# Shaping a minibinder for a bifidobacterial cyclodiphosphate synthase

A tryptophan in a proline-containing loop marked the binding site on 2-C-methyl-D-erythritol 2,4-cyclodiphosphate synthase from Bifidobacterium longum subsp. infantis. The starting design was a helical minibinder of 69 residues. All structures and outcomes below were computed predictions, plausible but never measured.

Target sequence: MGAAGVLIGQGFDAHRFAPAGSGRELWIAGLYWPVPDSCSEADAARYEGIEGDSDGDVAAHALIDALLAAARLGDIGSLFGVGADAHGAGRHGIDMLQEVVAHLASNGYTPASASVAIIGNRPKIGTRRAEAEAALSAAVGCPVSVTATTTDHMGFTGRGEGIAAIANALVEKI

Starting binder: GREEDEERLDELAAKFGEDNAKVYEVYIMNDEPTDEEIEAAAESLRAEGHDEADIEEFAELLRRERDRR

Predicted structure:
């Protein structure tokens, strides 16, 4: 067991933004990021959401994997499946995160602390950081810190192809 | 530097309002705003009564961040 009775896990997730015209809502860090009422076709790609079976919320997904890894309960795929018939299909990542916390509790673990770093050019998470931290902390049941950064225009995130997140979580055995 | 500019942009965006439509369109969802988009946002913020020094700083930082390599 880890120091002071805690176990640590790490999660990583990355997804591409959906092609322009897909009509995917952008959900990240448990928050909806709306398309403006007056969005022109020329600007549509700017507002497109994330591809995935679920809503594509990489922050929620990375946190899920971090929590499951810390408790040695597998990963998001083993719990939620993949594809159109999967338990996770069509769901928001934050709802799946709440289910993961219940799953941990069933197995004798409780979240103690977590953090997630979101990497990408858009949205500017920092403008809603407190709201994101509140939403994710409520879902996890412990303090969750949120940070965001870019890769200085380098790589797939810097080219605007997609978005990524790295999360760490501490759990305690009940 | 880049990190200081990004922090200041976030501060200014919060000061104007994170639900402000022009801040959303020119900064929050847009990492390469055109000069026309930046000027349109500045005019909108002026019409809303925001501080001119803050508006000019926001516009300058948007241009600087866009032009950074």
């Amino acid at each position: 067991m880890g120091a002071a009775g805690v176990l640590i896990g790490q999660g990583f997730d990355a997804h591409r933004f959906a092609p322009a015209g897909s009509g995917r809502e952008l959900w990240i860090a448990g928050l909806y990021w709306p398309v403006p009422d007056s969005c022109s076709e020329a600007d549509a790609a700017r507002y497109e959401g994330i591809e995935g079976d679920s809503d594509g919320d990489v922050a929620a997904h990375a946190l899920i994997d971090a929590l499951l890894a810390a408790a040695r309960l597998g990963d998001i795929g083993s719990l939620f499946g993949v594809g159109a018939d999967a338990h996770g299909a069509g769901r928001h990542g934050i709802d799946m995160l709440q289910e993961v916390v219940a799953h941990l509790a069933s197995n004798g673990y409780t979240p103690a602390s977590a953090s997630v770093a979101i990497i990408g050019n858009r949205p500017k998470i920092g403008t809603r950081r407190a709201e994101a931290e509140a939403a994710l902390s409520a879902a996890v049941g412990c303090p969750v810190s949120v940070t965001a950064t870019t890769t200085d225009h380098m790589g797939f995130t810097g080219r605007g192809e997609g978005i990524a997140a790295i999360a760490n979580a501490l759990v305690e055995k009940i | 530097g880049r990190e200081e500019d990004e922090e200041r942009l976030d501060e200014l965006a919060a000061k104007f309002g994170e639900d402000n439509a022009k801040v959303y369109e020119v900064y929050i969802m847009n990492d390469e705003p055109t000069d026309e988009e930046i000027e349109a946002a500045a005019e909108s913020l002026r019409a809303e009564g925001h501080d001119e020094a803050d508006i000019e700083e926001f516009a300058e930082l948007l241009r600087r961040e866009r032009d950074r390599r």

Binder helix 2 lay against the target's W33–P36 loop and its K124 and T127, while helix 1 reached target G126 and T150. Each step substituted residues in the parent sequence, the best binder found up to that point.

## Helix 2 and its flanking contacts

Introducing Y24N/E37L/R69I greatly lowered predicted affinity, leaving no reliable bound structure. Binder Y24 had rested against target W33, P34, P36 and Y47 and hydrogen-bonded to the P34 backbone. Binder E37 had formed a salt bridge with target R46, though close to the like-charged D43, and R69 had no lasting contact. Losing the ring or the salt bridge could have been responsible.

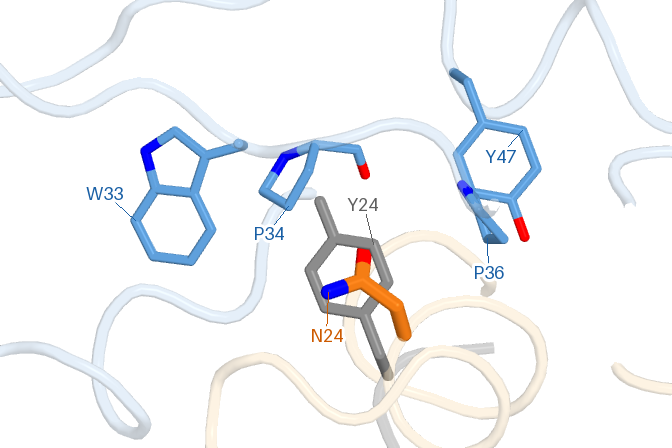
Y24N is shown near target W33, P34, P36 and Y47, with the old side chain gray, the new one orange and target residues blue. Here and below, any dashes link polar atoms that lie close in one sampled model; the text follows the consensus of the predictions, so the two can differ.

Variant R2D behaved in the model as a severely compromised binder, with no dependable placement. Binder R2, in helix 1, had hydrogen-bonded to target T150. Aspartate probably fell short of that partner, and it brought negative charge toward target D152.

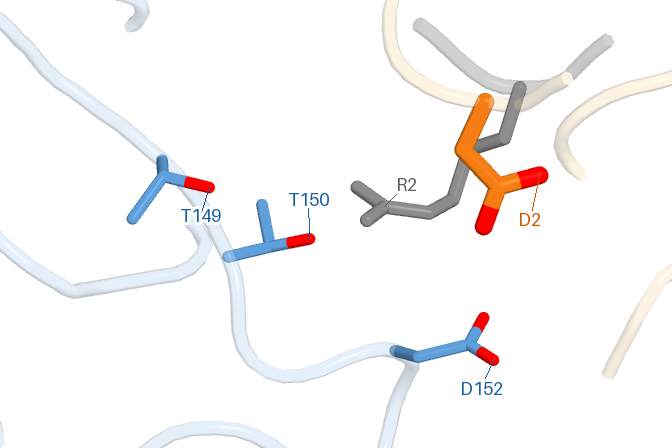
R2D is laid onto the earlier pose, near target T149, T150 and D152.

Y27W, compared with the parent sequence, was predicted to reduce affinity sharply. Binder Y27, in helix 2, had lain against target K124 and T127, but the variant found no convincing fit. Tryptophan preserved aromatic character, so the site may have required tyrosine's particular shape or hydroxyl.

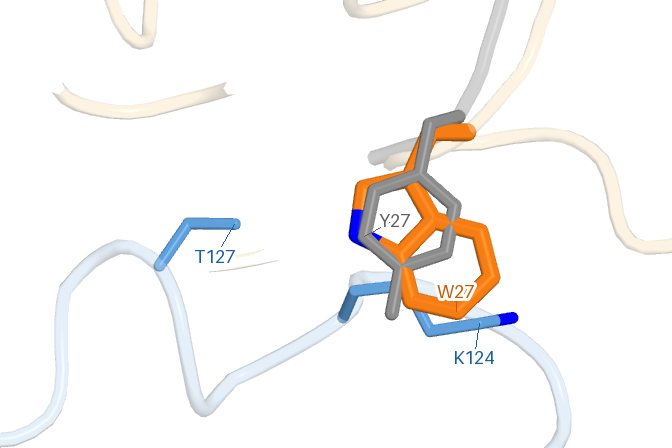
Y27W is shown beside target K124 and T127.

The A13M/Y27V/D31N variant was predicted to bind far less avidly than the parent, and its position was uncertain. Binder A13 had only grazed target T127, whereas loop residue D31 had hydrogen-bonded to target N121. Removing the Y27 ring was a plausible cause, inseparable here from the added bulk at 13 and lost charge at 31.

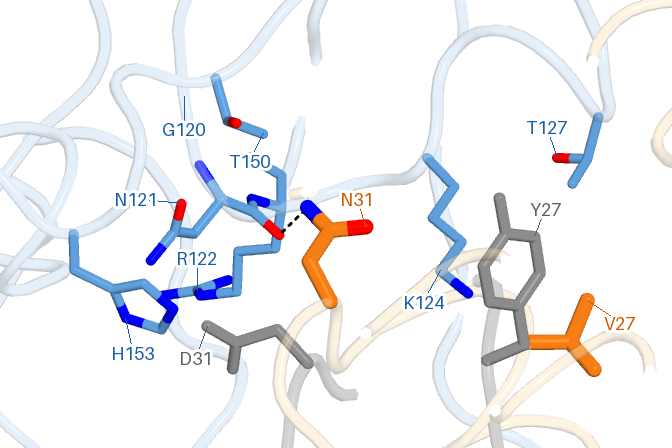
D31N and Y27V are shown near target N121, R122, K124 and T127.

With E25F in place, the binder was expected to hold the target much more loosely, and no trustworthy complex emerged. Binder E25, in helix 2, had touched target P36. Aromatic rings often stack well on proline, but this position may have lacked room for one.

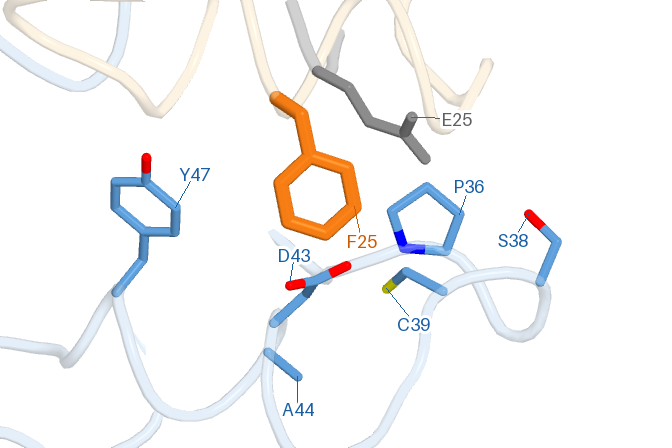
E25F is shown near target P36, S38, D43 and Y47.

Introducing D10N/Y27D/N30V cut predicted affinity steeply and left the binding mode unresolved. Binder D10, in helix 1, had touched target G126, and loop residue N30 had touched target R46. Aspartate at 27 might have paired with target K124, but it sacrificed the ring's broad surface. No single substitution could be blamed.

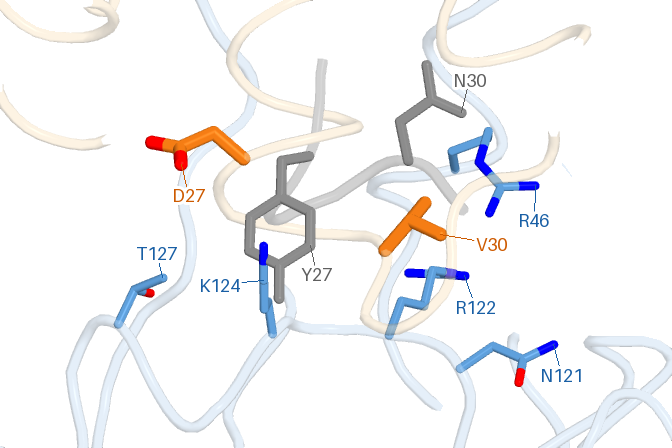
N30V and Y27D are shown near target R46, K124 and T127.

Variant R2L/E6M/Y27F was modelled as a much poorer binder, without a credible docked position. Binder E6 had made no persistent contact. Leucine could not supply R2's hydrogen bond to target T150, and phenylalanine lacked the Y27 hydroxyl. Either loss might have mattered.

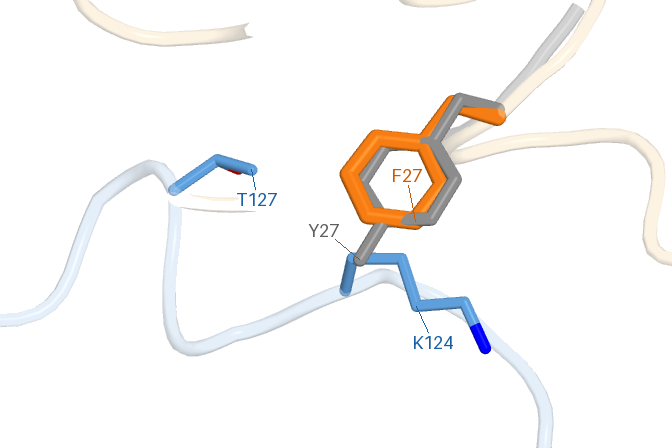
Y27F is laid onto the earlier pose, beside target K124 and T127.

## The C-terminus and outer positions

E18S/S44A/R69F was predicted to enhance affinity and became the parent sequence. At the binder's C-terminus, F69 lay against target D152 and H153, which arginine had not steadily engaged. Binder loop residue S18 settled against target T127, which glutamate had only brushed, while position 44 in helix 3 remained uninvolved. A ring against histidine was an attractive explanation, although this step did not isolate it.

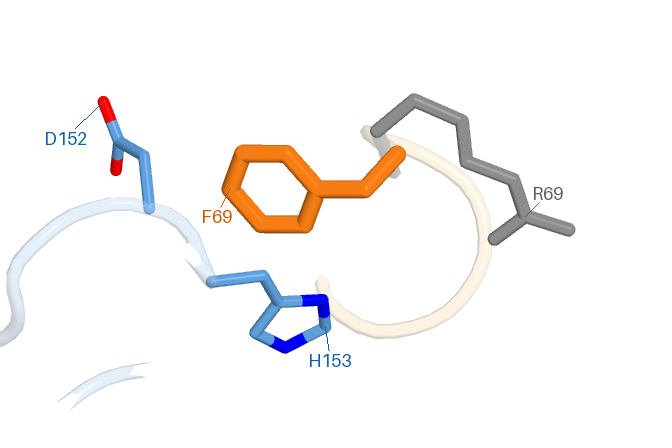
R69F is shown beside target D152 and H153.

The E3R/E7D/K22A variant was predicted to bind more avidly than its parent, and it too was carried forward. These binder positions, in helices 1 and 2, had no stable target contact before or after, so the contacts did not explain the gain.

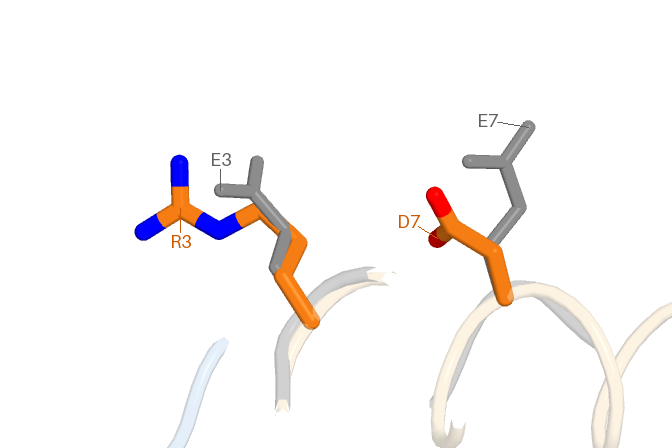
E3R and E7D are shown, with no target residue close enough to be drawn.

## The proline loop and the histidine edge

With Y24V alone, the binder was expected to bind more loosely, and the parent was retained. Valine touched target P36 but gave up tyrosine's contacts with W33, P34 and Y47. The binder shifted: its E6 gained hydrogen bonds to target T149 and T150, but its R2 lost a salt bridge to D152, its E25 a hydrogen bond to S38, and its Y27 the contact with T127. The ring had apparently helped position this parent.

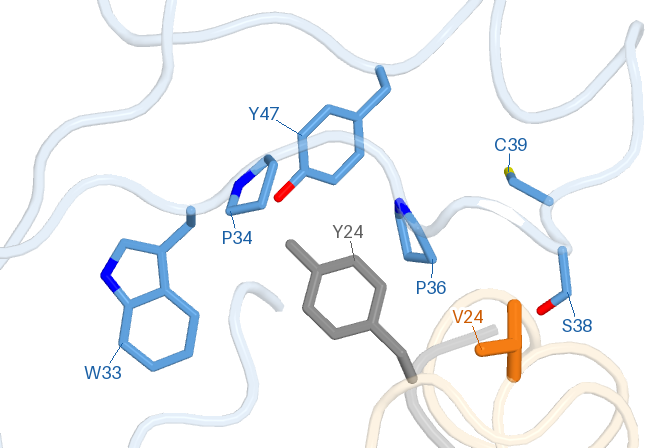
Y24V is shown near target W33, P34, P36 and Y47.

Introducing Y24V/E25V/H50F lowered predicted affinity drastically. Binder V24 touched target P36, V25 lost glutamate's contacts with P36 and S38, and loop position 50 stayed clear of the target. The binder again shifted, its R2 and E6 gaining hydrogen bonds around target T149 and T150. Binder Y27 left target T127, and I28 lost both its contact with W33 and its backbone hydrogen bond to K124. Those central losses probably outweighed the peripheral gains.

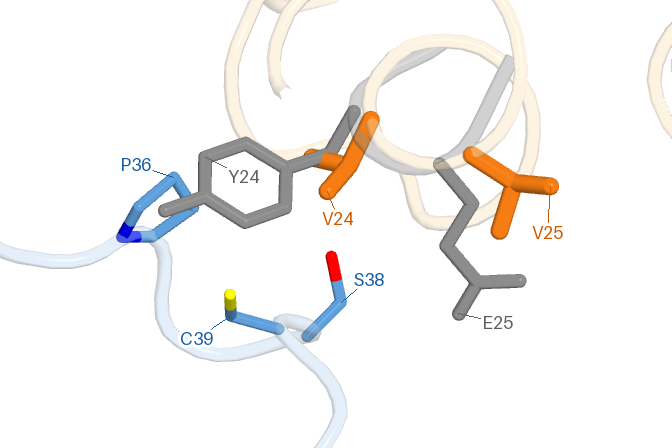
Y24V and E25V are shown near target P36, S38 and C39, with the old binder laid onto the new pose.

Variant E32P behaved computationally as a badly weakened binder that could not be placed reliably. Binder loop residue E32 had touched and hydrogen-bonded to target H153. Proline removed the carboxylate and restricted the backbone, and either change could have disturbed this loop.

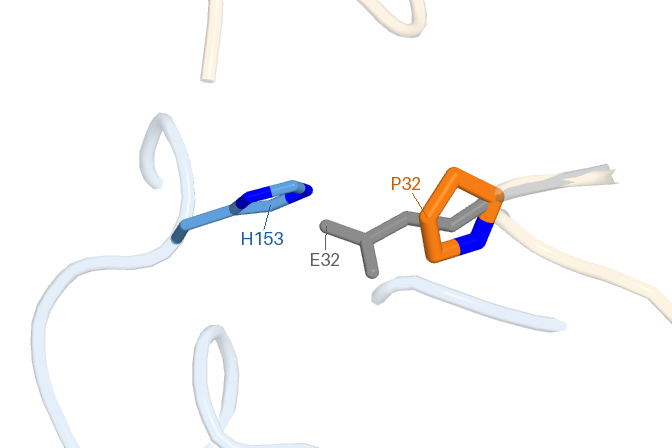
E32P is laid onto the earlier pose, beside target H153.

G1S/Y24V/E25V, compared with the parent sequence, was predicted to enhance affinity and was adopted. Both binder valines touched target P36, and binder A13 gained contact with T127, although the broader contacts of Y24 and E25 were lost. Binder position 1 remained unengaged. The same valines had fared badly alongside H50F, so their value appeared to depend on context. The contacts did not reveal whether adding S1 or retaining H50 made the difference.

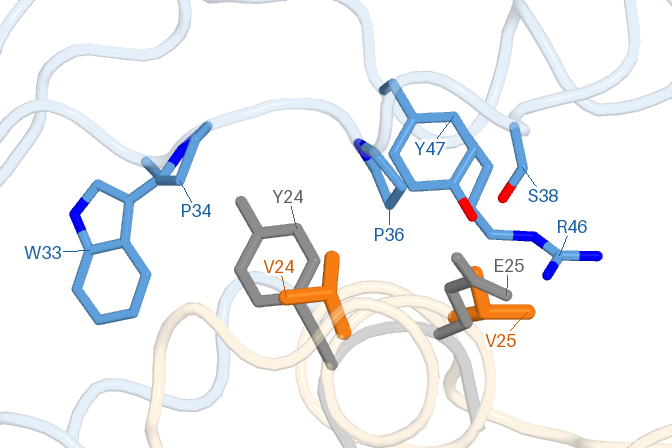
Y24V and E25V are shown near target W33, P34, P36 and S38.

The A21I variant was predicted to bind more avidly and became the next parent. In helix 2, binder A21 had already touched target P36, and isoleucine probably covered that nonpolar ring more fully. Binder V24 drew back from P36, while D31 exchanged a salt bridge with target K124 for a hydrogen bond to N121.

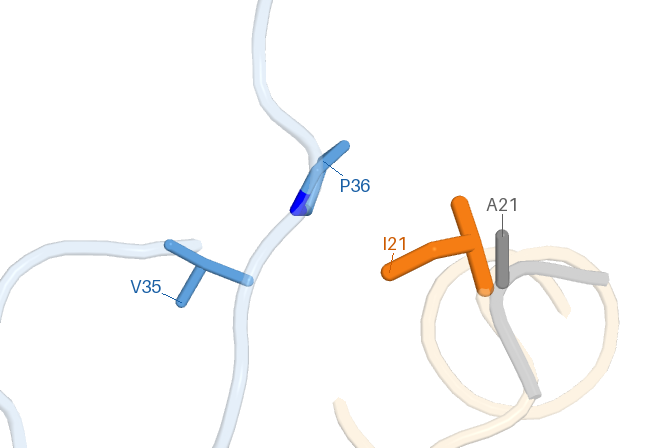
A21I is shown beside target V35 and P36.

With V24Y, the binder was expected to bind far more loosely, and the parent stood. Valine had only skimmed target P34, V35 and P36, whereas tyrosine recovered its original contacts and hydrogen bond. However, binder I28 lost target P123, binder M29 lost R122, and binder S18 moved from R128 to T127. With I21 and V25 now present, the ring may have compromised the fit elsewhere despite its richer local contacts.

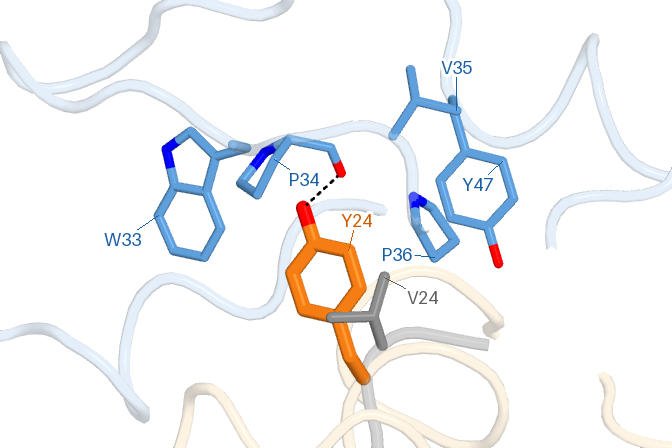
V24Y is shown near target W33, P34, V35, P36 and Y47.

Introducing F69N lowered predicted affinity, so phenylalanine stayed. Asparagine touched and hydrogen-bonded to target H153 but lost the contact with D152, and binder D31 switched from target N121 back to K124. A broad ring seemed to serve this edge better than a small polar group.

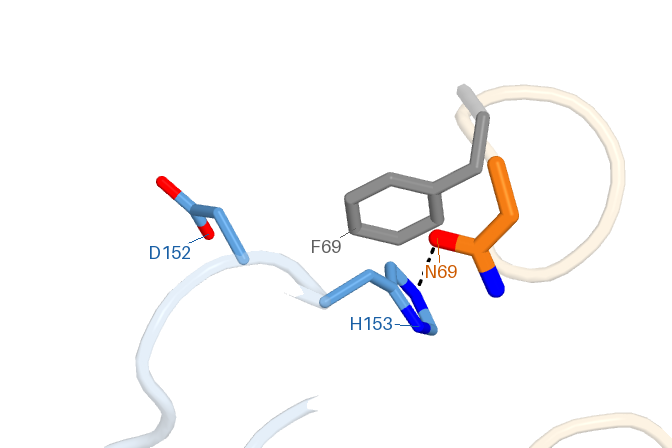
F69N is shown beside target D152 and H153.

## The complete interface

The best design carried G1S/E3R/E7D/E18S/A21I/K22A/Y24V/E25V/S44A/R69F. It was predicted to bind far better than the starting design, with a well-defined interface.

Final binder: SRREDEDRLDELAAKFGSDNIAVVVVYIMNDEPTDEEIEAAAEALRAEGHDEADIEEFAELLRRERDRF

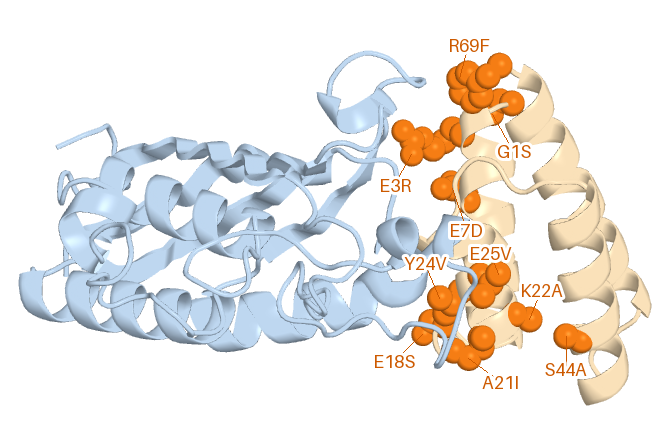
The final complex is shown with the target pale blue, the binder pale orange and side chains differing from the start as orange spheres.

The predictions favored branched nonpolar side chains at binder positions 21 and 25 against target P36, accompanied by a small valine at 24. Tyrosine at 24 was preferred only in an earlier setting, so these neighbors were best judged together. Binder Y27 against target K124 and T127 had no successful replacement, though only tryptophan was tried alone. Beside it, binder I28 and M29 supplied nonpolar contact with target L26, W33, Y47 and P123, but were never varied.

Around target T150, D152 and H153, the predictions favored a long, positive arginine at binder position 2, a hydrogen-bonding glutamate at 32 and an aromatic ring at 69. Binder D31 bonded to target N121 and H153, and binder E37 paired with R46, though neither was changed alone. The model disfavored aspartate at 2, phenylalanine at 25, proline at 32, asparagine at 69, and local gains that loosened binder residues 27–29 from the target.